# Nanobody mutations at the surface of YbeY

An aspartate sits on a strand of Acetoanaerobium endoribonuclease YbeY, placing a negative charge in a site that also offers aromatic and other nonpolar side chains. The binder facing it is a nanobody of 119 residues.

Target sequence: MLQLLFENDSNYIPANDLLKMLESVMLKSLELEGVAKEVEISLTFTTDELIKEINSKHRNIDKATDVLSFPMYEKQELSDINTSISNFPVALGDIVVSVERTFSQAEEYGHSFEREMAFLVCHSMFHLLGYDHMTKQEEGLMMEKQNKVLEALGINR

Starting binder: QGQLVESGGGLVQPGGSLRLSCADAGSTSGFSQMAWYRQAPGKERELVARINVLGVASYADFVKGRFTISRDNAKSTLYLQMNSLKPEDTAMYYCARFDQWGKRISKYWGQGTRVTVSA

Backbone model:
């Protein structure tokens, strides 16, 4: 079960079908990782300018990026998520996506905007689930899991 | 860096109001997510309200319409305005800050402030 908090700080107005597809991506990612509890996730569509500002303020990167993820749990903590007796949805974290970058990347890679957005949201989901890509091995594992989710939903590369 | 000090708890009658404060002397960025949790005797600590890095607030279902989380970045202070208090809200209330360091998340907790709601 997913409680999605959607915010839109961009000029792009998403169709309901896009948001439903993104919810399906999130739900399938949770299923793949064995998360049975209800979770809360915040998804924000934003601009290159705003996402660059967020990225810069946190001393990591002084440039725009396509997506930022703000997990609330490390991987080890998530292993116990299903045994919690809390009746409140588990706040998994936040996903912030630049719509402008998504459009430009979709054009560059020859994908639809919807497919590119699905990839970025899926990528962020695995960050919220405690995965990282600091090494080639970690990167390969994340990509394998992302591909499994997207293939299960019939979302073409 | 991890020094969170809650205040504003106390004894209040049902239907009353309290405003909790959390001074965050160690805050160094607007990247941090902050939250209020509570723990009643014999129960697990549960999320009450969260404010994310973009300032978007979310609330537990039991809170809807009664509590408001806010943050004053100039004062490095997180607030929880609690209205229409019920005996079920009796608990120790904790402030939390979540700092991301690559793949590591550093969690900082205050010592808590007690809220008692009784006639």

All structures and binding effects here are predicted by computation, and none is measured. Each candidate is made from the template, the best design so far, and compared with it. Mutations are always in the binder, and numbering runs sequentially along each chain, without an antibody scheme.

## R to S at position 50

I need a binder at least as good as the template. Does R to S at position 50 clear that bar?

Prediction: No, it falls short. The binder's R50, in CDR2, forms salt bridges with target E40 and D94 and rests against M72 and A91. Serine is short and uncharged, and the candidate has no reliable modelled placement.

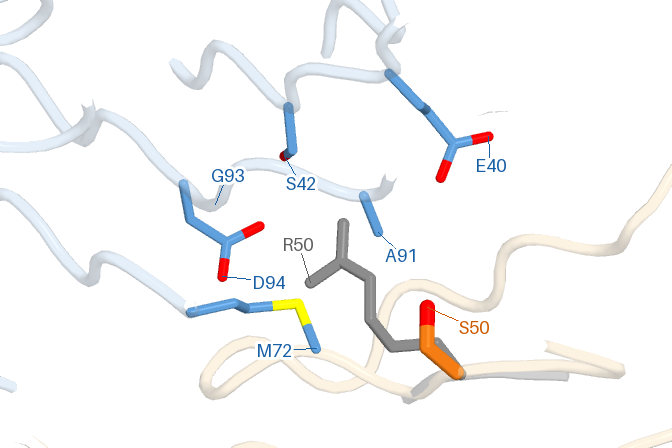
R to S at position 50, with the old side chain gray, the new one orange and target residues, including E40 and D94, blue. In every panel, a dashed line is a polar contact in that particular model; some don't hold up in repeat predictions, and the text doesn't count them.

## R to V at position 50

How does R to V at position 50 affect binding?

Prediction: Negative. No dependable bound arrangement emerges. Valine offers nonpolar surface, but that probably cannot replace arginine's charge pairing with target E40 and D94.

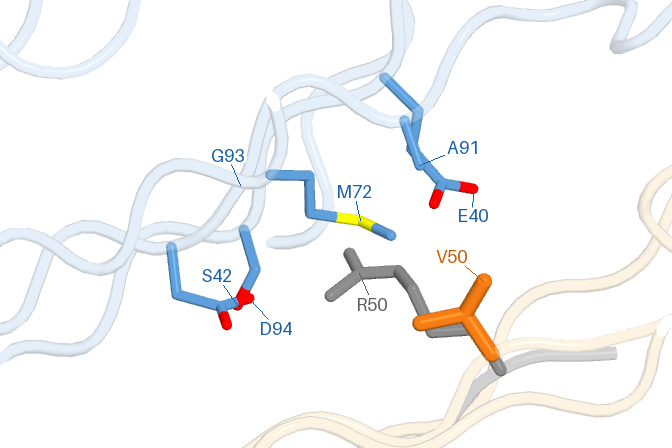
R to V at position 50, with target E40, M72 and D94.

## R to A at position 50, L to E at 54, F to M at 98

What would you expect from combining R to A at position 50, L to E at position 54 and F to M at position 98?

Prediction: Weaker binding, most likely. Besides R50's salt bridges, the template has CDR2's L54 against target T44, I54 and V96, and CDR3's F98 against target M72. The candidate cannot be placed confidently. Removing a positive charge and adding a negative one may suit this acidic surface poorly, but the mutations' shares cannot be separated.

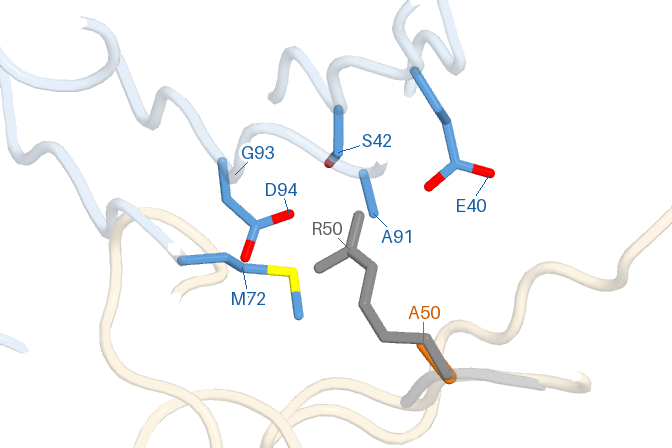
R to A at position 50, with the candidate laid onto the template's pose near target E40 and D94.

## L to F at position 54

Does L to F at position 54 compromise recognition of the target?

Prediction: Yes, recognition suffers. Leucine fits against target T44, I54 and V96, whereas phenylalanine leaves the binder's placement uncertain. Both are hydrophobic, so the ring's bulk or shape may be the difficulty.

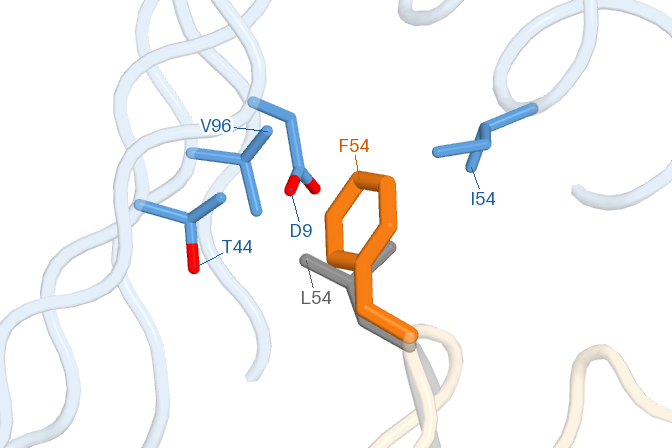
L to F at position 54, with target T44, I54 and V96.

## F to I at position 31

Would F to I at position 31 strengthen the binder's grip?

Prediction: Yes, binding strengthens, and this candidate becomes the template. The CDR1 residue keeps its backbone hydrogen bond to target H58 but gives up the ring's packing against H58 and F70. These contacts do not explain the gain.

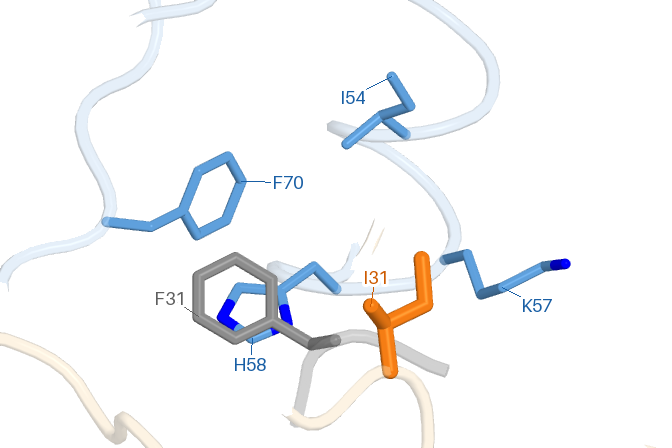
F to I at position 31, with target K57, H58 and F70.

## K to R at position 103

Is the candidate with K to R at position 103 at least as good as the template?

Prediction: Yes, it matches it. In CDR3, lysine only grazes target E74 and D132, while arginine lies against D132 and forms a salt bridge with it. Competition from water may offset that pairing. The template keeps lysine.

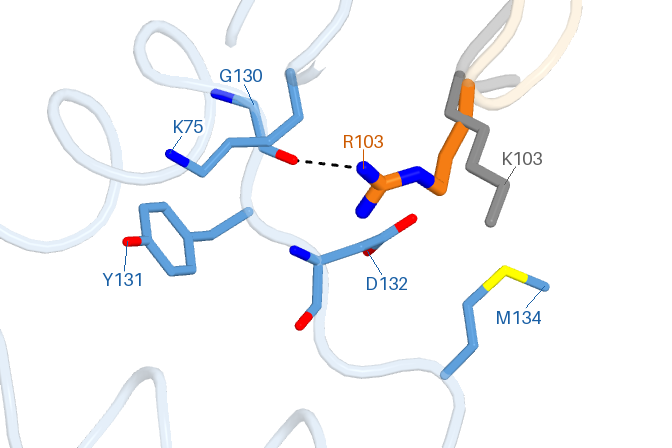
K to R at position 103, with target Y131, D132 and M134.

## R to K at position 50

What is the effect of R to K at position 50 on binding?

Prediction: Negative. In this template, arginine pairs with target E40 and D94, touches M72 and A91, and hydrogen bonds to the G93 backbone. Lysine keeps the charge yet yields no trustworthy complex, suggesting that arginine's reach and flat, hydrogen-bonding tip also matter.

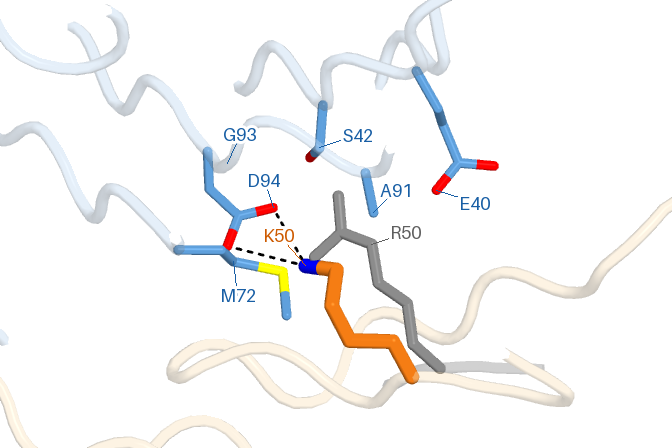
R to K at position 50, with target E40, G93 and D94.

## Q to I at position 100

What would you expect from Q to I at position 100?

Prediction: Roughly unchanged binding. This CDR3 residue trades contact with target P71 for contact with F70. Elsewhere, binder Q33 and E44 gain hydrogen bonds to target D94 and S84, respectively. The rearrangement brings no clear advantage and is not carried forward.

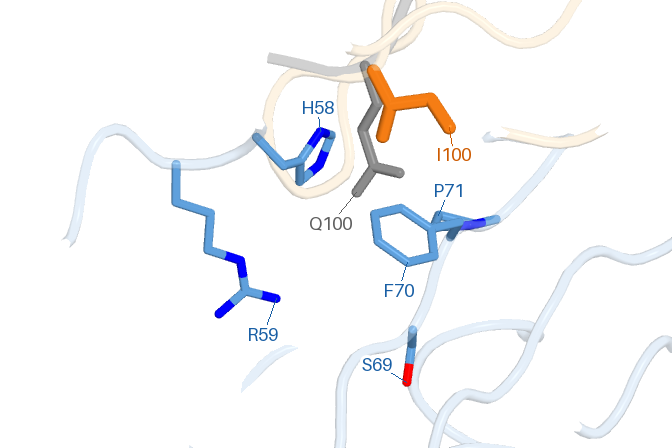
Q to I at position 100, with target F70 and P71.

## F to L at position 98

Does F to L at position 98 impair recognition?

Prediction: No, recognition is unaffected. Leucine meets target M72 as phenylalanine does, although binder N52 loses its hydrogen bond to target S42. A nonpolar side chain without a ring seems sufficient here. The template retains F98.

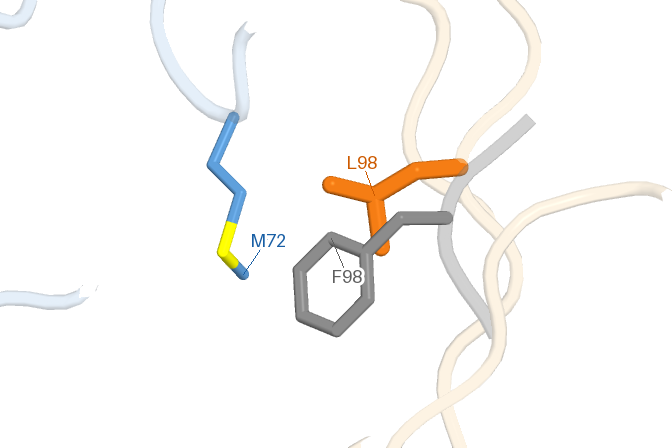
F to L at position 98, with target M72.

## R to M at position 50

Would R to M at position 50 tighten the hold on the target?

Prediction: No, it weakens the hold, and no convincing bound structure results. Methionine is long but neutral, so it cannot reproduce the salt bridges to target E40 and D94. Length alone appears insufficient.

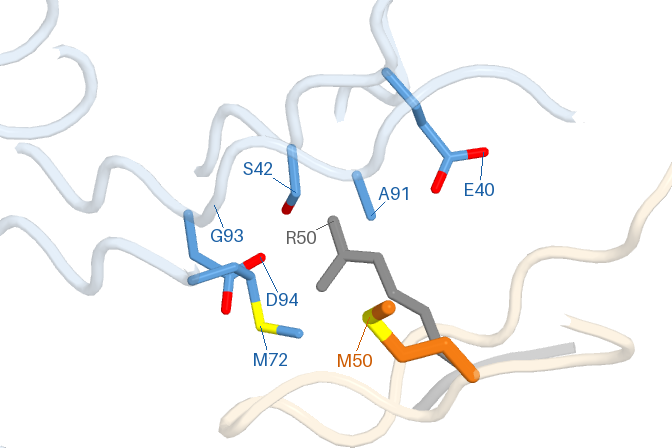
R to M at position 50, with target E40, A91 and D94.

## Q to Y at position 100

Does Q to Y at position 100 meet the standard set by the template?

Prediction: Yes, and surpasses it, giving a new template. Glutamine touches only target P71. Tyrosine lies against target H58, F70 and P71, hydrogen bonds to the P71 backbone, and uses its own backbone to bond with H58. A broad ring with a polar tip may serve this patch more fully than glutamine or isoleucine does.

Nearby, binder K103 gains a salt bridge with target D132, while binder I105 loses its packing with target M72 and Y73 and its backbone hydrogen bond to E74.

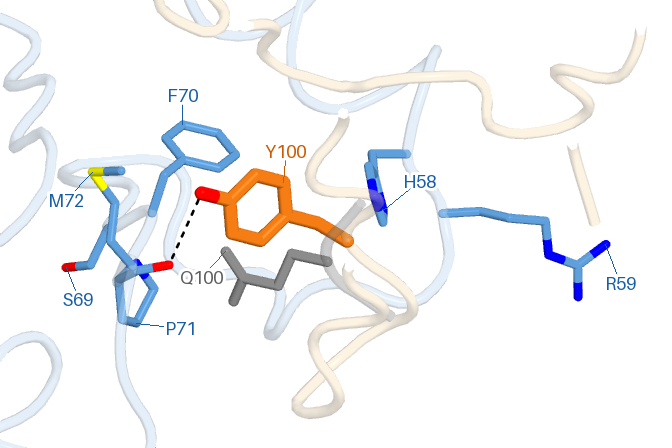
Q to Y at position 100, with target H58, F70 and P71.

## V to R at position 56

What is the effect of V to R at position 56?

Prediction: Positive. Valine, in CDR2, makes no lasting target contact. Arginine reaches target E7 and hydrogen bonds to T44, and its charge plausibly suits this acidic corner. Binder K103 loses its salt bridge with target D132, but the candidate still becomes the template.

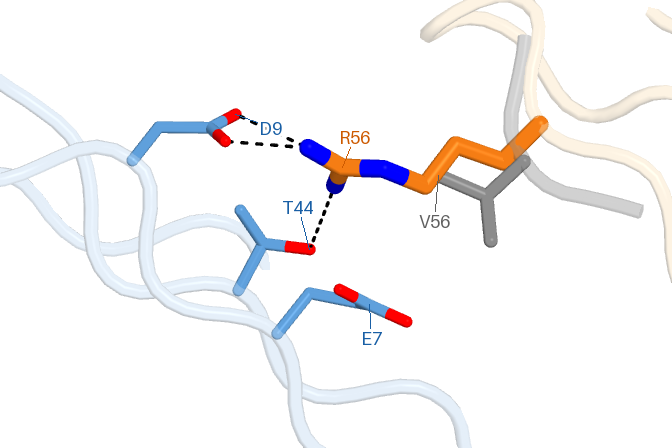
V to R at position 56, with target E7, D9 and T44.

## K to Y at position 103, I to V at 105, S to T at 106

What should happen with K to Y at position 103, I to V at position 105 and S to T at position 106 together?

Prediction: Expect stronger binding, probably. At 103, lysine's contact with target D132 gives way to a ring resting against S69, H127 and H133. At 105, isoleucine touches target P71 and Y73, whereas valine touches Y73 and E74 and makes a backbone hydrogen bond to E74. Position 106 has no stable contact before or after.

Binder R104 also gains contact with target E74, and framework E44 of the binder loses its bond to target S84. CDR3 may sit better overall, though no single mutation can be credited. All three enter the template.

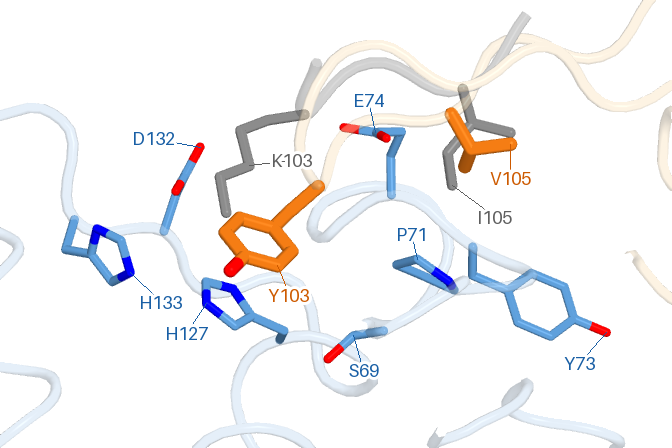
K to Y at position 103 and I to V at position 105, with target Y73, E74, H127 and H133.

## Y to R at position 100

Does Y to R at position 100 compromise recognition?

Prediction: Yes, so tyrosine stays. Arginine keeps contact with target F70 and the hydrogen bond to the P71 backbone, but no longer packs against P71. Binder Q33 and K107 gain contacts with target M72 and Y73, respectively, while binder R104 loses its packing with target E74 and binder D61 approaches the like-charged target E38. Lost packing and repulsion may both contribute.

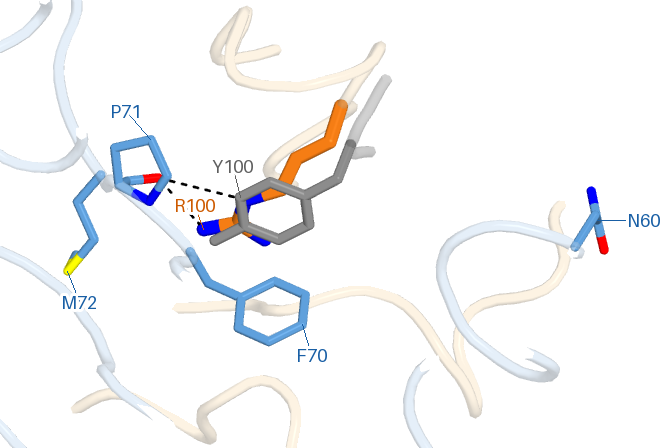
Y to R at position 100, with target F70, P71 and M72.

## Y to H at position 103

Would Y to H at position 103 strengthen binding?

Prediction: No, binding stays roughly where it is. Tyrosine spans target S69, H127 and H133, while histidine touches only H127 and hydrogen bonds to it. That bond may compensate for the smaller ring. The template is unchanged.

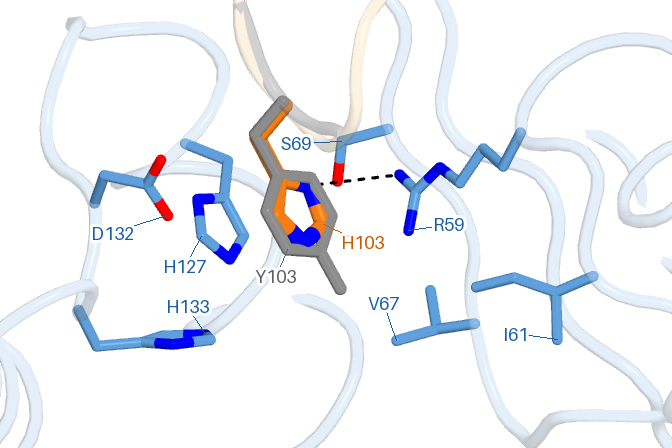
Y to H at position 103, with target S69, H127 and H133.

## R to G at position 104

I need to at least equal the template. Does R to G at position 104 manage that?

Prediction: Yes, it matches the template without replacing it. Glycine gives up arginine's packing and salt bridge with target E74. Binder V105 also loses its backbone bond to that glutamate, and binder Y103 exchanges target S69 for M134. The lost contacts seem to add little net benefit.

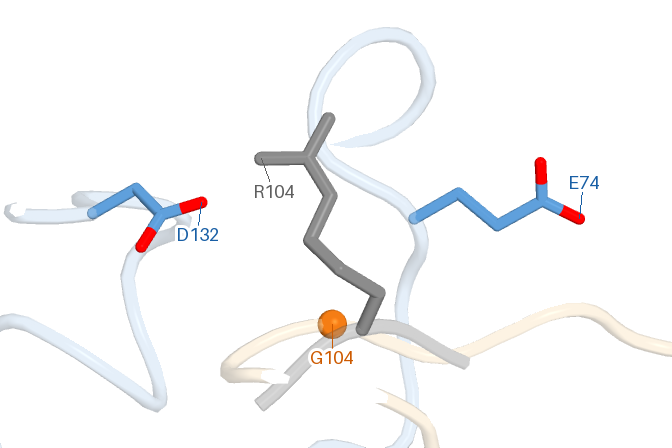
R to G at position 104, with target E74 and D132.

## What the target favors

The best design combines F to I at position 31, V to R at 56, Q to Y at 100, K to Y at 103, I to V at 105 and S to T at 106. It is predicted to bind far better than the start, with a confidently modelled interface.

Final binder: QGQLVESGGGLVQPGGSLRLSCADAGSTSGISQMAWYRQAPGKERELVARINVLGRASYADFVKGRFTISRDNAKSTLYLQMNSLKPEDTAMYYCARFDYWGYRVTKYWGQGTRVTVSA

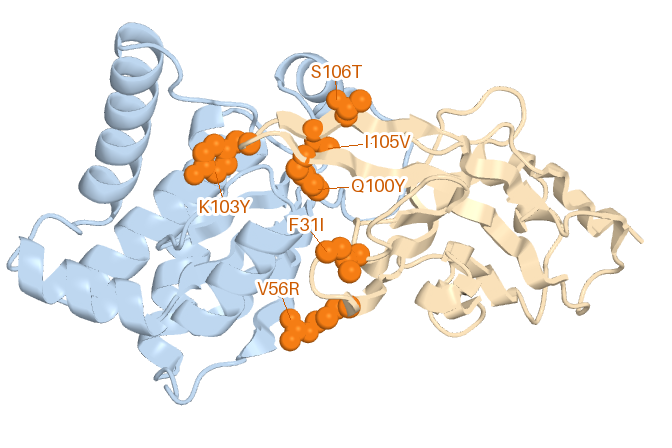
The whole final complex, with the target pale blue, the binder pale orange and side chains that differ from the start as orange spheres.

In CDR2, the predictions favor arginines facing the target's acids. In the final design, binder R50 pairs with target D94, which also hydrogen bonds to binder N52, and binder R56 pairs with target E7 and D9. Leucine at 54 suits the patch around target I54 and V96. In CDR1, isoleucine is preferred to phenylalanine at 31, for unclear reasons.

In CDR3, they favor tyrosine at 100 against target F70 and P71, and binder Y103, V105 and T106 as a set. Leucine at 98, histidine at 103 and glycine at 104 are each tolerated. The predictions argue against phenylalanine at 54, arginine at 100 and every tested replacement of the binder's R50, even lysine.